Side-chain changes in an antibody Fv against a MoaD/ThiS family protein

A phenylalanine lies on a surface strand of the target, a MoaD/ThiS family protein from Chloroflexota. Its ring is surrounded by smaller nonpolar side chains, with acidic residues on the strands and loops nearby. An antibody Fv was varied against this protein, and each mutant was built on the running best and compared with it. All structures and effects on binding were computed rather than measured, and the predictions may be mistaken.

Target sequence: MGTKANVATVHIPAHWRDLAGGRETIEVSGNTLQRVLEGIAREAPELGAILMDGSTLRGEVAIAIDSEVTENDPLQPVPEGAEIFLIPAIAGGS

Starting Fv: VH: QVQLVQSGAEVKKPGASVKVSCKASGYTSTSKEFNWMRQAPGQGLEWMGWIIVYLGGTKYADKFQGRVTFTLDTSISTAYMELSRLRSDDTAVYYCARRGKGTRAFAYWGQGTLVTVSS VL: DVVMTQSPLSLPVTLGQPASISCRSSQSVSLRSGITYLHWYLQKPGQSPQLLIYKVSNRYSGVPDRFSGSGSGTDFTLKISRVEAEDVGVYYCMQGHQFPRTFGQGTKLEIK

Modelled complex:
């Protein structure tokens, strides 16, 4: 259980917390961005629906892994214990 | 490796604001994240919050929400912490810090900035 | 918030003797993977804090091997096998598991 896939903490912006039962964070398992996104969809399906179009991240969402903004590559590695931030494009547009 | 150099000591009256700067230099290619802590005289450390450039946003500890603002000028790798409506119990040394890679621990600290709030 | 409680708060030690500092968290500070974000810092007199131990037991770069960390669940310990004069200062534990990051009250280590 505890040493399988990497576990990351996903930080949910305030205006999306209702989509995750009011949670500020969720823990998800996954060694890649795609696996993490799938984990979000399992933990919080309504949030997953906002983030993804089918199996890919929507263009109006950005992801930061730790303090590094990603290029949203589905194969982007997610290191153990990563802190992941979900960024609405409108809030980050400037 | 990474050096964080903060602005000098400040003396303020109650009700004023203070703005402390923190300049990063060294091997870090870009300064994207800064944490702020404070330490009242003879007391322990307290996390005030952090800023990440791309988020356009900050995370403030609830205690400081509404009174503190973090900003970052990436062109000069300098973070700023502004604390408003100062009270005497805001007298403290203020520190900036950055995490060590993969640790969630603060590996790099500024030298600290003493802010004294007195009438 | 996760409350971090250290004991003792004052720790006089004879030079060359061991020292032990306890830190307890009010709730788990581990991810479900088992990785625990419990860290130790030393603040020497007149200086900024410096990282000693991260993730319970990993010594940070440049930290002497006389420092070690251990623990599990909510109970953690920092040990110094042989205290030296340069070890004087205030030791803090901190949890990096969740926001806000929270520190223990500090343990002041002094040579008696």

The prefixes H: and L: mark the antibody's heavy and light chains, and residues without a prefix belong to the target. Numbering is sequential along each chain and follows no antibody scheme.

(1) H:L55K, in CDR-H2, was superior by the score to the starting Fv and became the running best. The starting Fv could not be placed reliably on the target, whereas the mutant could. H:Lys55 itself made no lasting contact, however, so the contacts did not explain the gain. Lysine may simply have suited a position facing solvent better than leucine did.

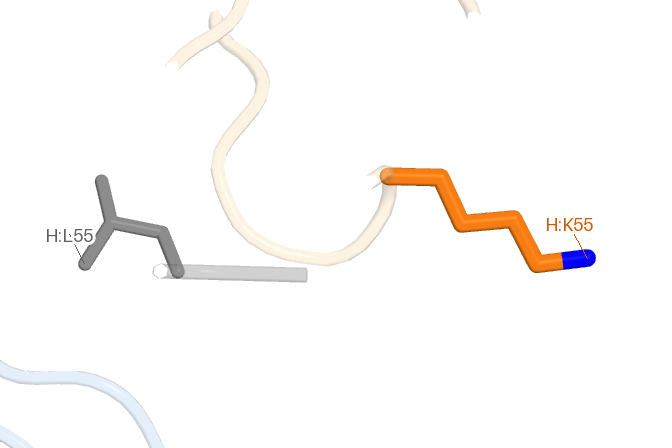
H:L55K is shown with the old binder laid onto the new pose, the old side chain gray and the new one orange; target residues, blue in the close-ups, are here too distant to be drawn. Throughout, dashed lines are the polar contacts of just the one model drawn; the text counts only contacts that most of the models share.

(2) H:I52Y, also in CDR-H2, left the score about unchanged and was not kept. H:Ile52 had rested against Phe85, the phenylalanine on the target's strand. Tyrosine preserved that contact and added a backbone hydrogen bond to Ser67, but L:Phe99 of CDR-L3 lost its own packing against Phe85. The gain and the loss may have cancelled.

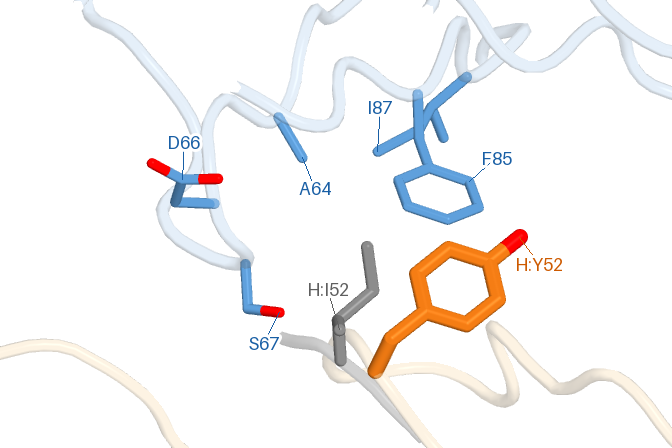
H:I52Y is shown with target residues Ala64, Asp66, Ser67, Phe85 and Ile87.

(3) L:L31K, in CDR-L1, was far inferior by the score. L:Leu31 had lain against Val7 and Glu27, both on target strands, and with lysine there the Fv had no dependable placement. A positive charge near Glu27 might seem attractive, but the branched, nonpolar leucine was probably needed to cover Val7.

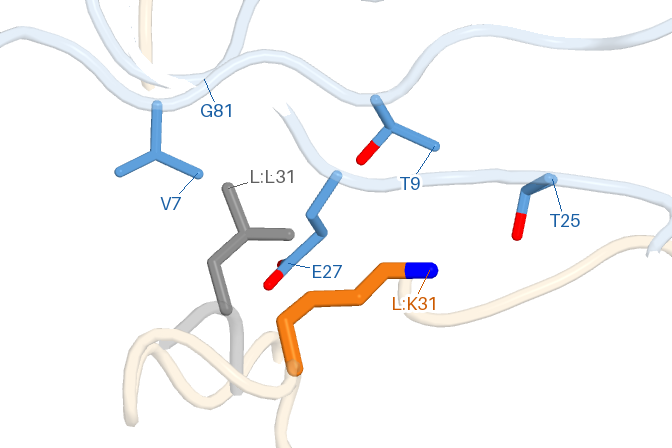
L:L31K is shown among target residues Val7, Thr9, Thr25, Glu27 and Gly81.

(4) At the next position, L:R32L gave a mutant greatly inferior by the score. L:Arg32 had packed against Val7 and Glu27, made a backbone hydrogen bond to Glu27 and formed another hydrogen bond with Ser29. The mutant yielded no trustworthy complex. Leucine is shorter and its side chain cannot form hydrogen bonds, which suggested that nonpolar packing alone was insufficient here.

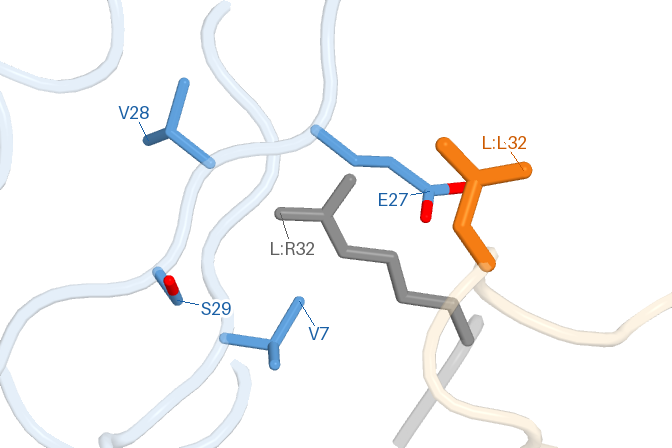
L:R32L is shown beside target residues Val7, Glu27, Val28 and Ser29.

(5) The triple mutant H:I52A/H:K101Y/L:I35V scored about level with the running best, which stayed in place. H:Ala52 no longer reached Phe85. H:Lys101 in CDR-H3 had made no persistent contact, and neither did the tyrosine that replaced it. In CDR-L1, L:Val35 lay against Glu80 as isoleucine had. This result alone could not distinguish three harmless mutations from opposing effects.

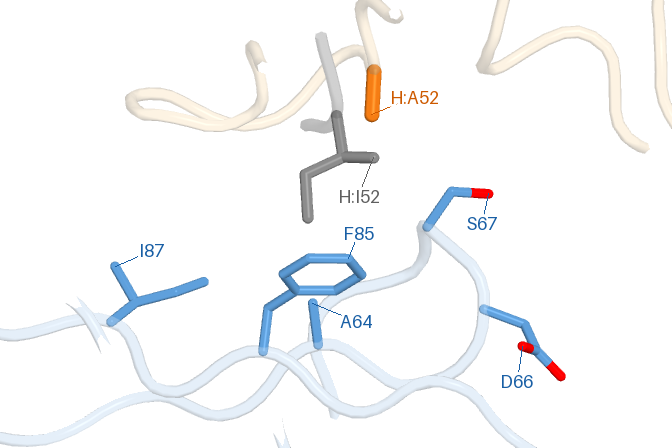
H:I52A is shown with target residues Ala64, Asp66, Ser67, Phe85 and Ile87.

(6) By the score, L:S33Y was much inferior to the running best. L:Ser33 of CDR-L1 had fitted against Val7 while hydrogen bonding to Glu80, and after the mutation the position of the Fv was uncertain. Tyrosine also carries a hydroxyl, but at the far end of a large ring, so it probably could neither occupy the same space nor make the same bond.

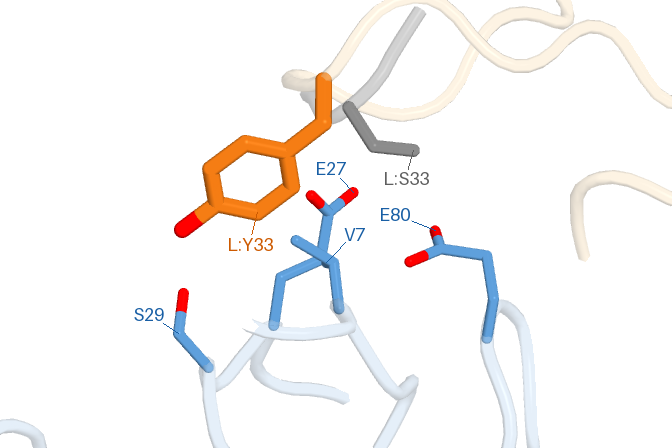
L:S33Y is shown laid onto the earlier design's pose, with target residues Val7, Glu27, Ser29 and Glu80.

(7) H:V53E/H:R104K/L:S30R proved far inferior by the score, and no reliable complex was predicted. H:Val53 of CDR-H2 had packed against Val69, while L:Ser30 of CDR-L1 had only grazed Glu27. H:Arg104 of CDR-H3 had hydrogen bonded to Thr9 and the backbone of Gly81, and had lain against Glu83 in a salt bridge. Lysine keeps the charge but lacks the broad guanidinium group that lets arginine serve several partners at once. That loss was a plausible cause, as was placing a charge beside Val69, but the mutations were not tested separately.

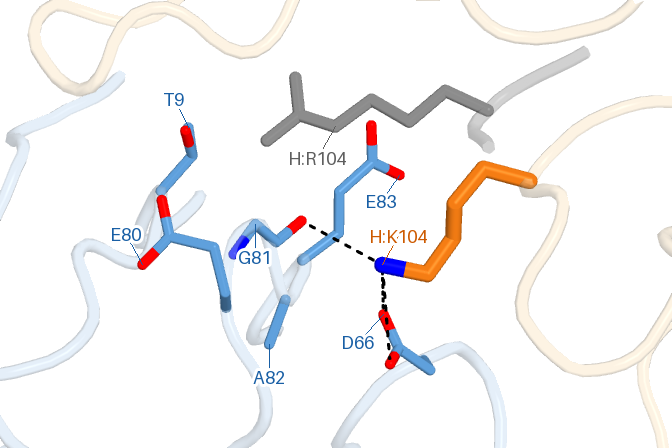
H:R104K is shown with target residues Thr9, Asp66, Glu80, Gly81, Ala82 and Glu83.

(8) Made alone, L:I35V was superior by the score and was carried forward. Valine, one carbon smaller than isoleucine, still packed against Glu80, and elsewhere H:Trp50 gained a contact with Glu83. The smaller side chain may have let the Fv settle a little differently. Because mutant 5 contained this mutation on the same background, its two heavy-chain mutations together appear to have offset the benefit.

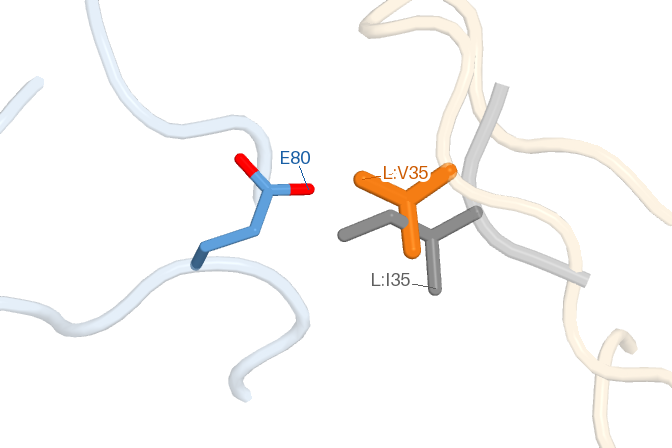
L:I35V is shown next to target residue Glu80.

(9) The combination H:I52A/L:R32T/L:H97P was inferior by a wide margin. In the running best, H:Ile52 packed against Ser67 and Phe85, L:Arg32 engaged Val7, Glu27 and Ser29, and L:His97 of CDR-L3 brushed Glu27. The mutant could not be positioned with confidence. Mutant 4 made the loss of arginine the leading suspect, although the alanine or a proline-induced change in loop shape could have contributed.

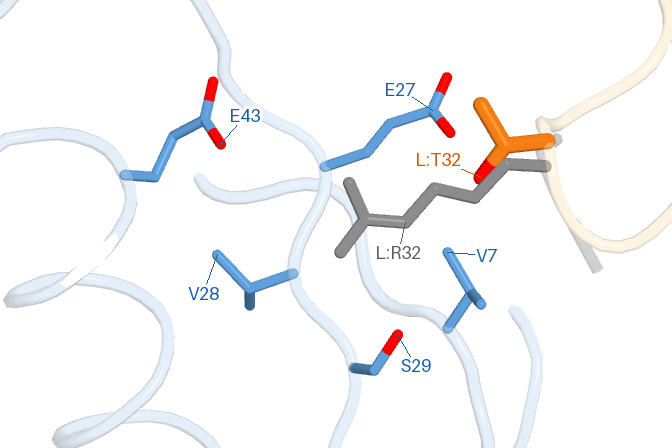
L:R32T is shown laid onto the earlier design's pose, with target residues Val7, Glu27, Val28, Ser29 and Glu43.

(10) H:I52A/H:Y54F/L:S30V was comparable by the score and was not adopted. H:Ala52 gave up the packing of isoleucine and only skimmed Ser67. Nearby in CDR-H2, H:Tyr54 had contacted Val69 and Ile87, and phenylalanine extended this to Ala64, Ser67 and Phe85, perhaps filling the vacated space. L:Val30 lost the marginal contact of serine with Glu27. Elsewhere, H:Glu33 and H:Arg99 gained hydrogen bonds to Ser67 and L:Tyr37 settled against Gly81, while packing was lost between H:Trp50 and Glu83 and between L:Leu31 and Val7. The contacts were thus redistributed without a clear net gain.

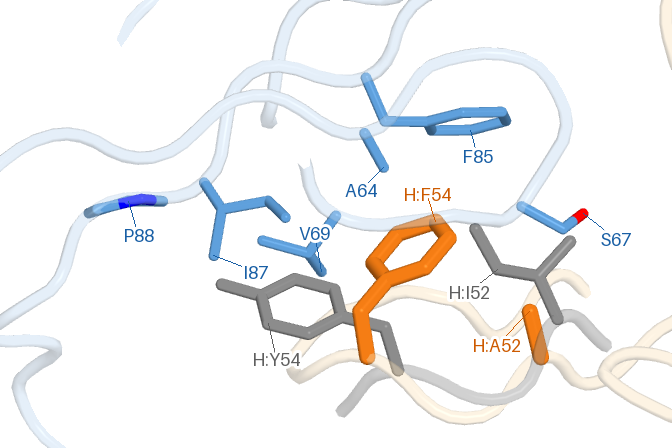
H:I52A/H:Y54F is shown with target residues Ala64, Ser67, Val69, Phe85, Ile87 and Pro88.

(11) The score placed H:T30D/H:S31R/L:L31T as far inferior, and the modelled complex became unreliable. In CDR-H1, H:Thr30 had made only glancing contact with Glu68, and H:Ser31 with Ser67 and Glu68. L:Leu31 had been seated against Val7 and Glu27, which the shorter, more polar threonine would probably cover poorly. That reading agreed with mutant 3, though an aspartate near Glu68 might also have been repelled.

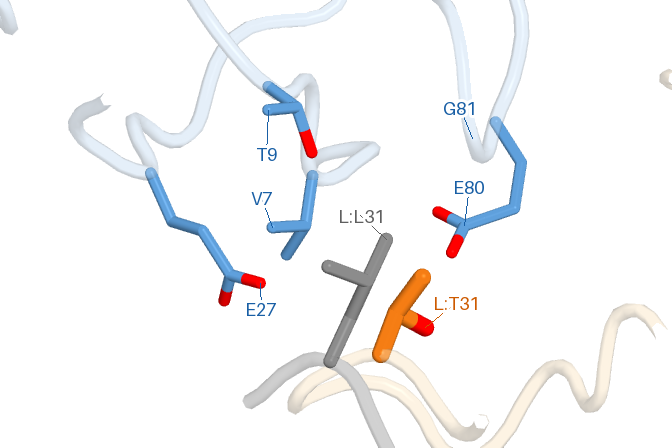
L:L31T is shown among target residues Val7, Thr9, Glu27, Glu80 and Gly81.

(12) L:R32N was likewise far inferior by the score. Arginine had packed against Val7 and Glu27 and hydrogen bonded to Ser29 and the Glu27 backbone, whereas asparagine gave no convincing placement. Asparagine can form hydrogen bonds, but it is short and uncharged. Taken with the leucine and threonine mutants, this suggested that the position needed length together with a polar, positively charged tip.

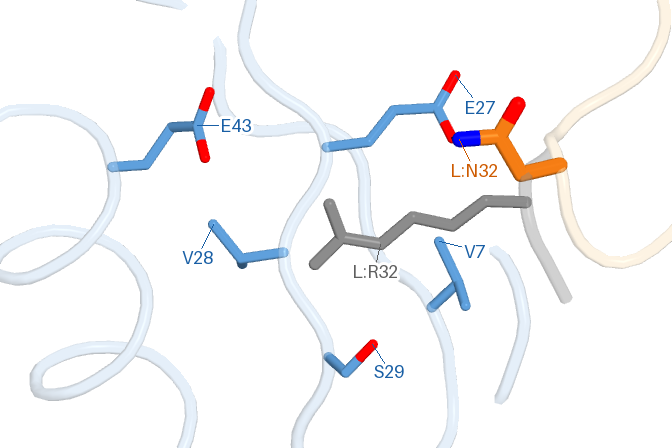
L:R32N is shown beside target residues Val7, Glu27, Val28, Ser29 and Glu43.

(13) With L:L31N/L:S33D, the Fv was greatly inferior by the score and had no well-defined position on the target. Both original residues had packed against Val7, with L:Leu31 also meeting Glu27 and L:Ser33 bonding to Glu80. Asparagine removed nonpolar surface, and aspartate put a negative charge where a hydroxyl had faced an acid. Either mutation could have accounted for the result.

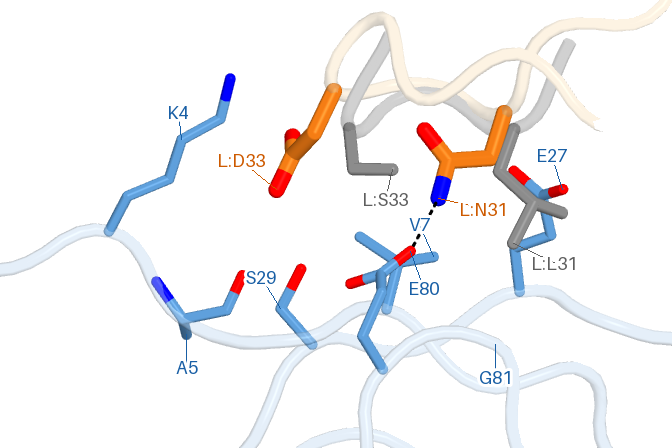
L:L31N/L:S33D is shown with target residues Lys4, Ala5, Val7, Glu27, Ser29, Glu80 and Gly81.

(14) H:I52M/L:Y37F was superior by the score, and both mutations entered the running best. H:Met52 kept the contacts of isoleucine with Ser67 and Phe85 and also reached Ala64, as its longer, flexible side chain would allow. In CDR-L1, L:Tyr37 had only brushed Glu80 and Gly81, whereas phenylalanine packed against Gly81. H:Glu33 and H:Arg99 gained hydrogen bonds to Ser67, while H:Trp50 lost its packing against Glu83. A closer fit at either mutated position may have helped, but neither was tested alone.

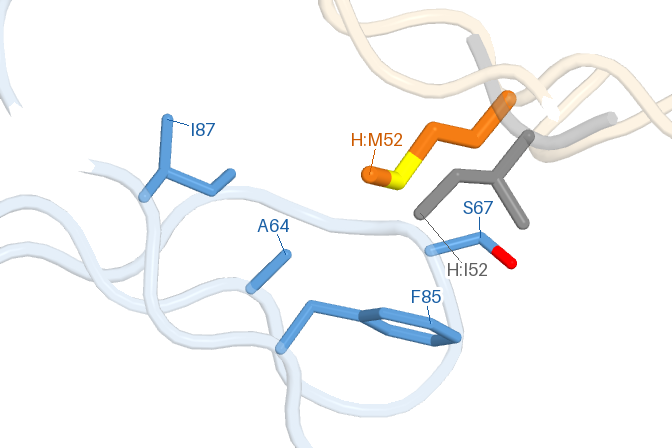
H:I52M is shown with target residues Ala64, Ser67, Phe85 and Ile87.

(15) Three CDR-H2 mutations, H:K55A/H:G57I/H:K59V, gave a mutant superior by the score, and it became the running best. H:Gly57 had made no stable contact, but isoleucine lay against both Phe85 and Ile87. H:Ala55 lightly touched Ile87, where lysine had had no regular partner. H:Lys59 had been close to the like charge of Arg17, and valine removed that pairing without making a lasting contact of its own. Added nonpolar packing and reduced repulsion were both reasonable explanations, and their shares could not be separated.

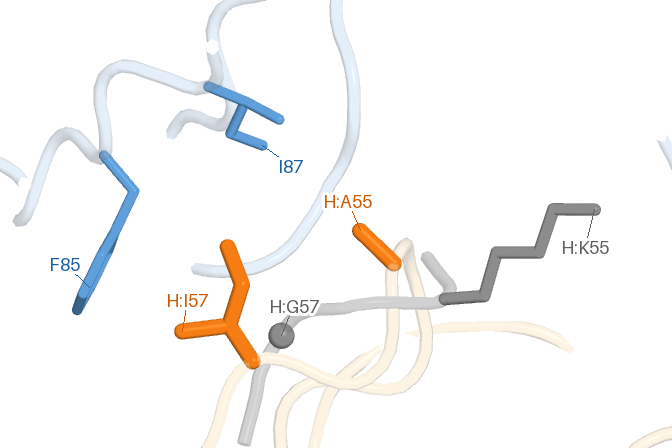
H:K55A/H:G57I is shown beside target residues Phe85 and Ile87.

(16) H:E33S/H:A55G/L:S30V was much inferior by the score and was set aside. H:Glu33 of CDR-H1 had packed against Ser67 and hydrogen bonded to it, whereas the shorter serine scarcely reached it. H:Gly55 and L:Val30 lost faint contacts with Ile87 and Glu27, respectively. Since L:S30V had been tolerated within mutant 10, the lost hold on Ser67 seemed the likeliest cause, although glycine may also have loosened CDR-H2.

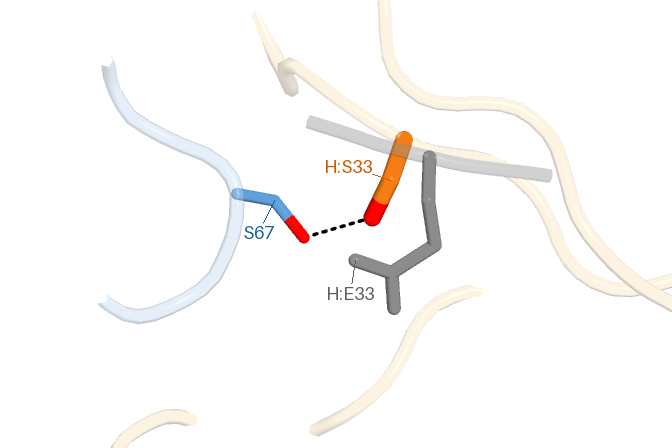
H:E33S is shown next to target residue Ser67.

The best design overall was mutant 15, which was far superior to the start by the score and had a confidently predicted interface. Relative to the starting Fv, it carried H:I52M/H:L55A/H:G57I/H:K59V/L:I35V/L:Y37F.

Final Fv: VH: QVQLVQSGAEVKKPGASVKVSCKASGYTSTSKEFNWMRQAPGQGLEWMGWIMVYAGITVYADKFQGRVTFTLDTSISTAYMELSRLRSDDTAVYYCARRGKGTRAFAYWGQGTLVTVSS VL: DVVMTQSPLSLPVTLGQPASISCRSSQSVSLRSGVTFLHWYLQKPGQSPQLLIYKVSNRYSGVPDRFSGSGSGTDFTLKISRVEAEDVGVYYCMQGHQFPRTFGQGTKLEIK

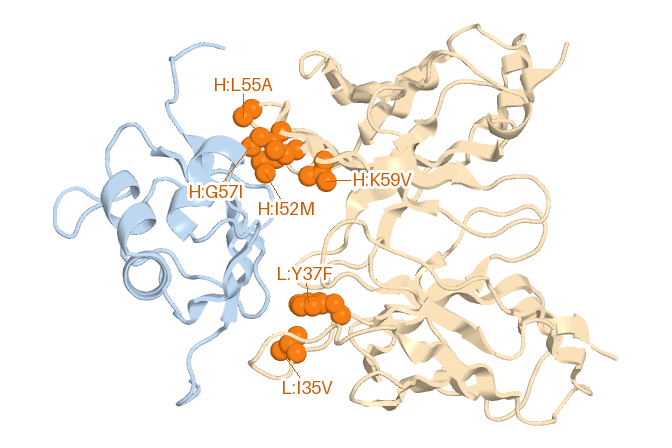
The whole final complex is shown with the target pale blue, the binder pale orange and the side chains that differ from the start as orange spheres.

Against this target, the predictions favored nonpolar cover for Phe85 and its neighbors. H:Trp50, H:Met52, H:Ile57 and L:Phe99 surrounded the ring, while H:Tyr54 lay over Ala62, Val69 and Ile87. Around that patch, the best model paired basic side chains with the target's acids: H:Lys32 with Glu68, H:Arg99 with Asp66 and Glu83, and both H:Arg104 and L:Arg101 with Glu83. H:Glu33 supplied a polar group long enough to bond to Ser67. Several of these residues were never varied or were changed only in combination, so their individual importance remained an inference.

The clearest predicted preferences lay in CDR-L1, opposite Val7, Glu27, Ser29 and Glu80. They were for the nonpolar L:Leu31, the long, hydrogen-bonding L:Arg32 and the small hydroxyl side chain of L:Ser33, and every mutant that altered one of them was far inferior. The compact L:Val35 was preferred to isoleucine, and L:Phe37 sat against Gly81 in the best design. The predictions argued against polar replacements for L:Leu31, shorter ones for L:Arg32 and bulk in place of L:Ser33. More tentatively, they argued against shortening H:Glu33, replacing H:Arg104 or leaving a positive charge near Arg17. Although the site was acidic, added positive charge did not make up for lost fit in the predicted binding.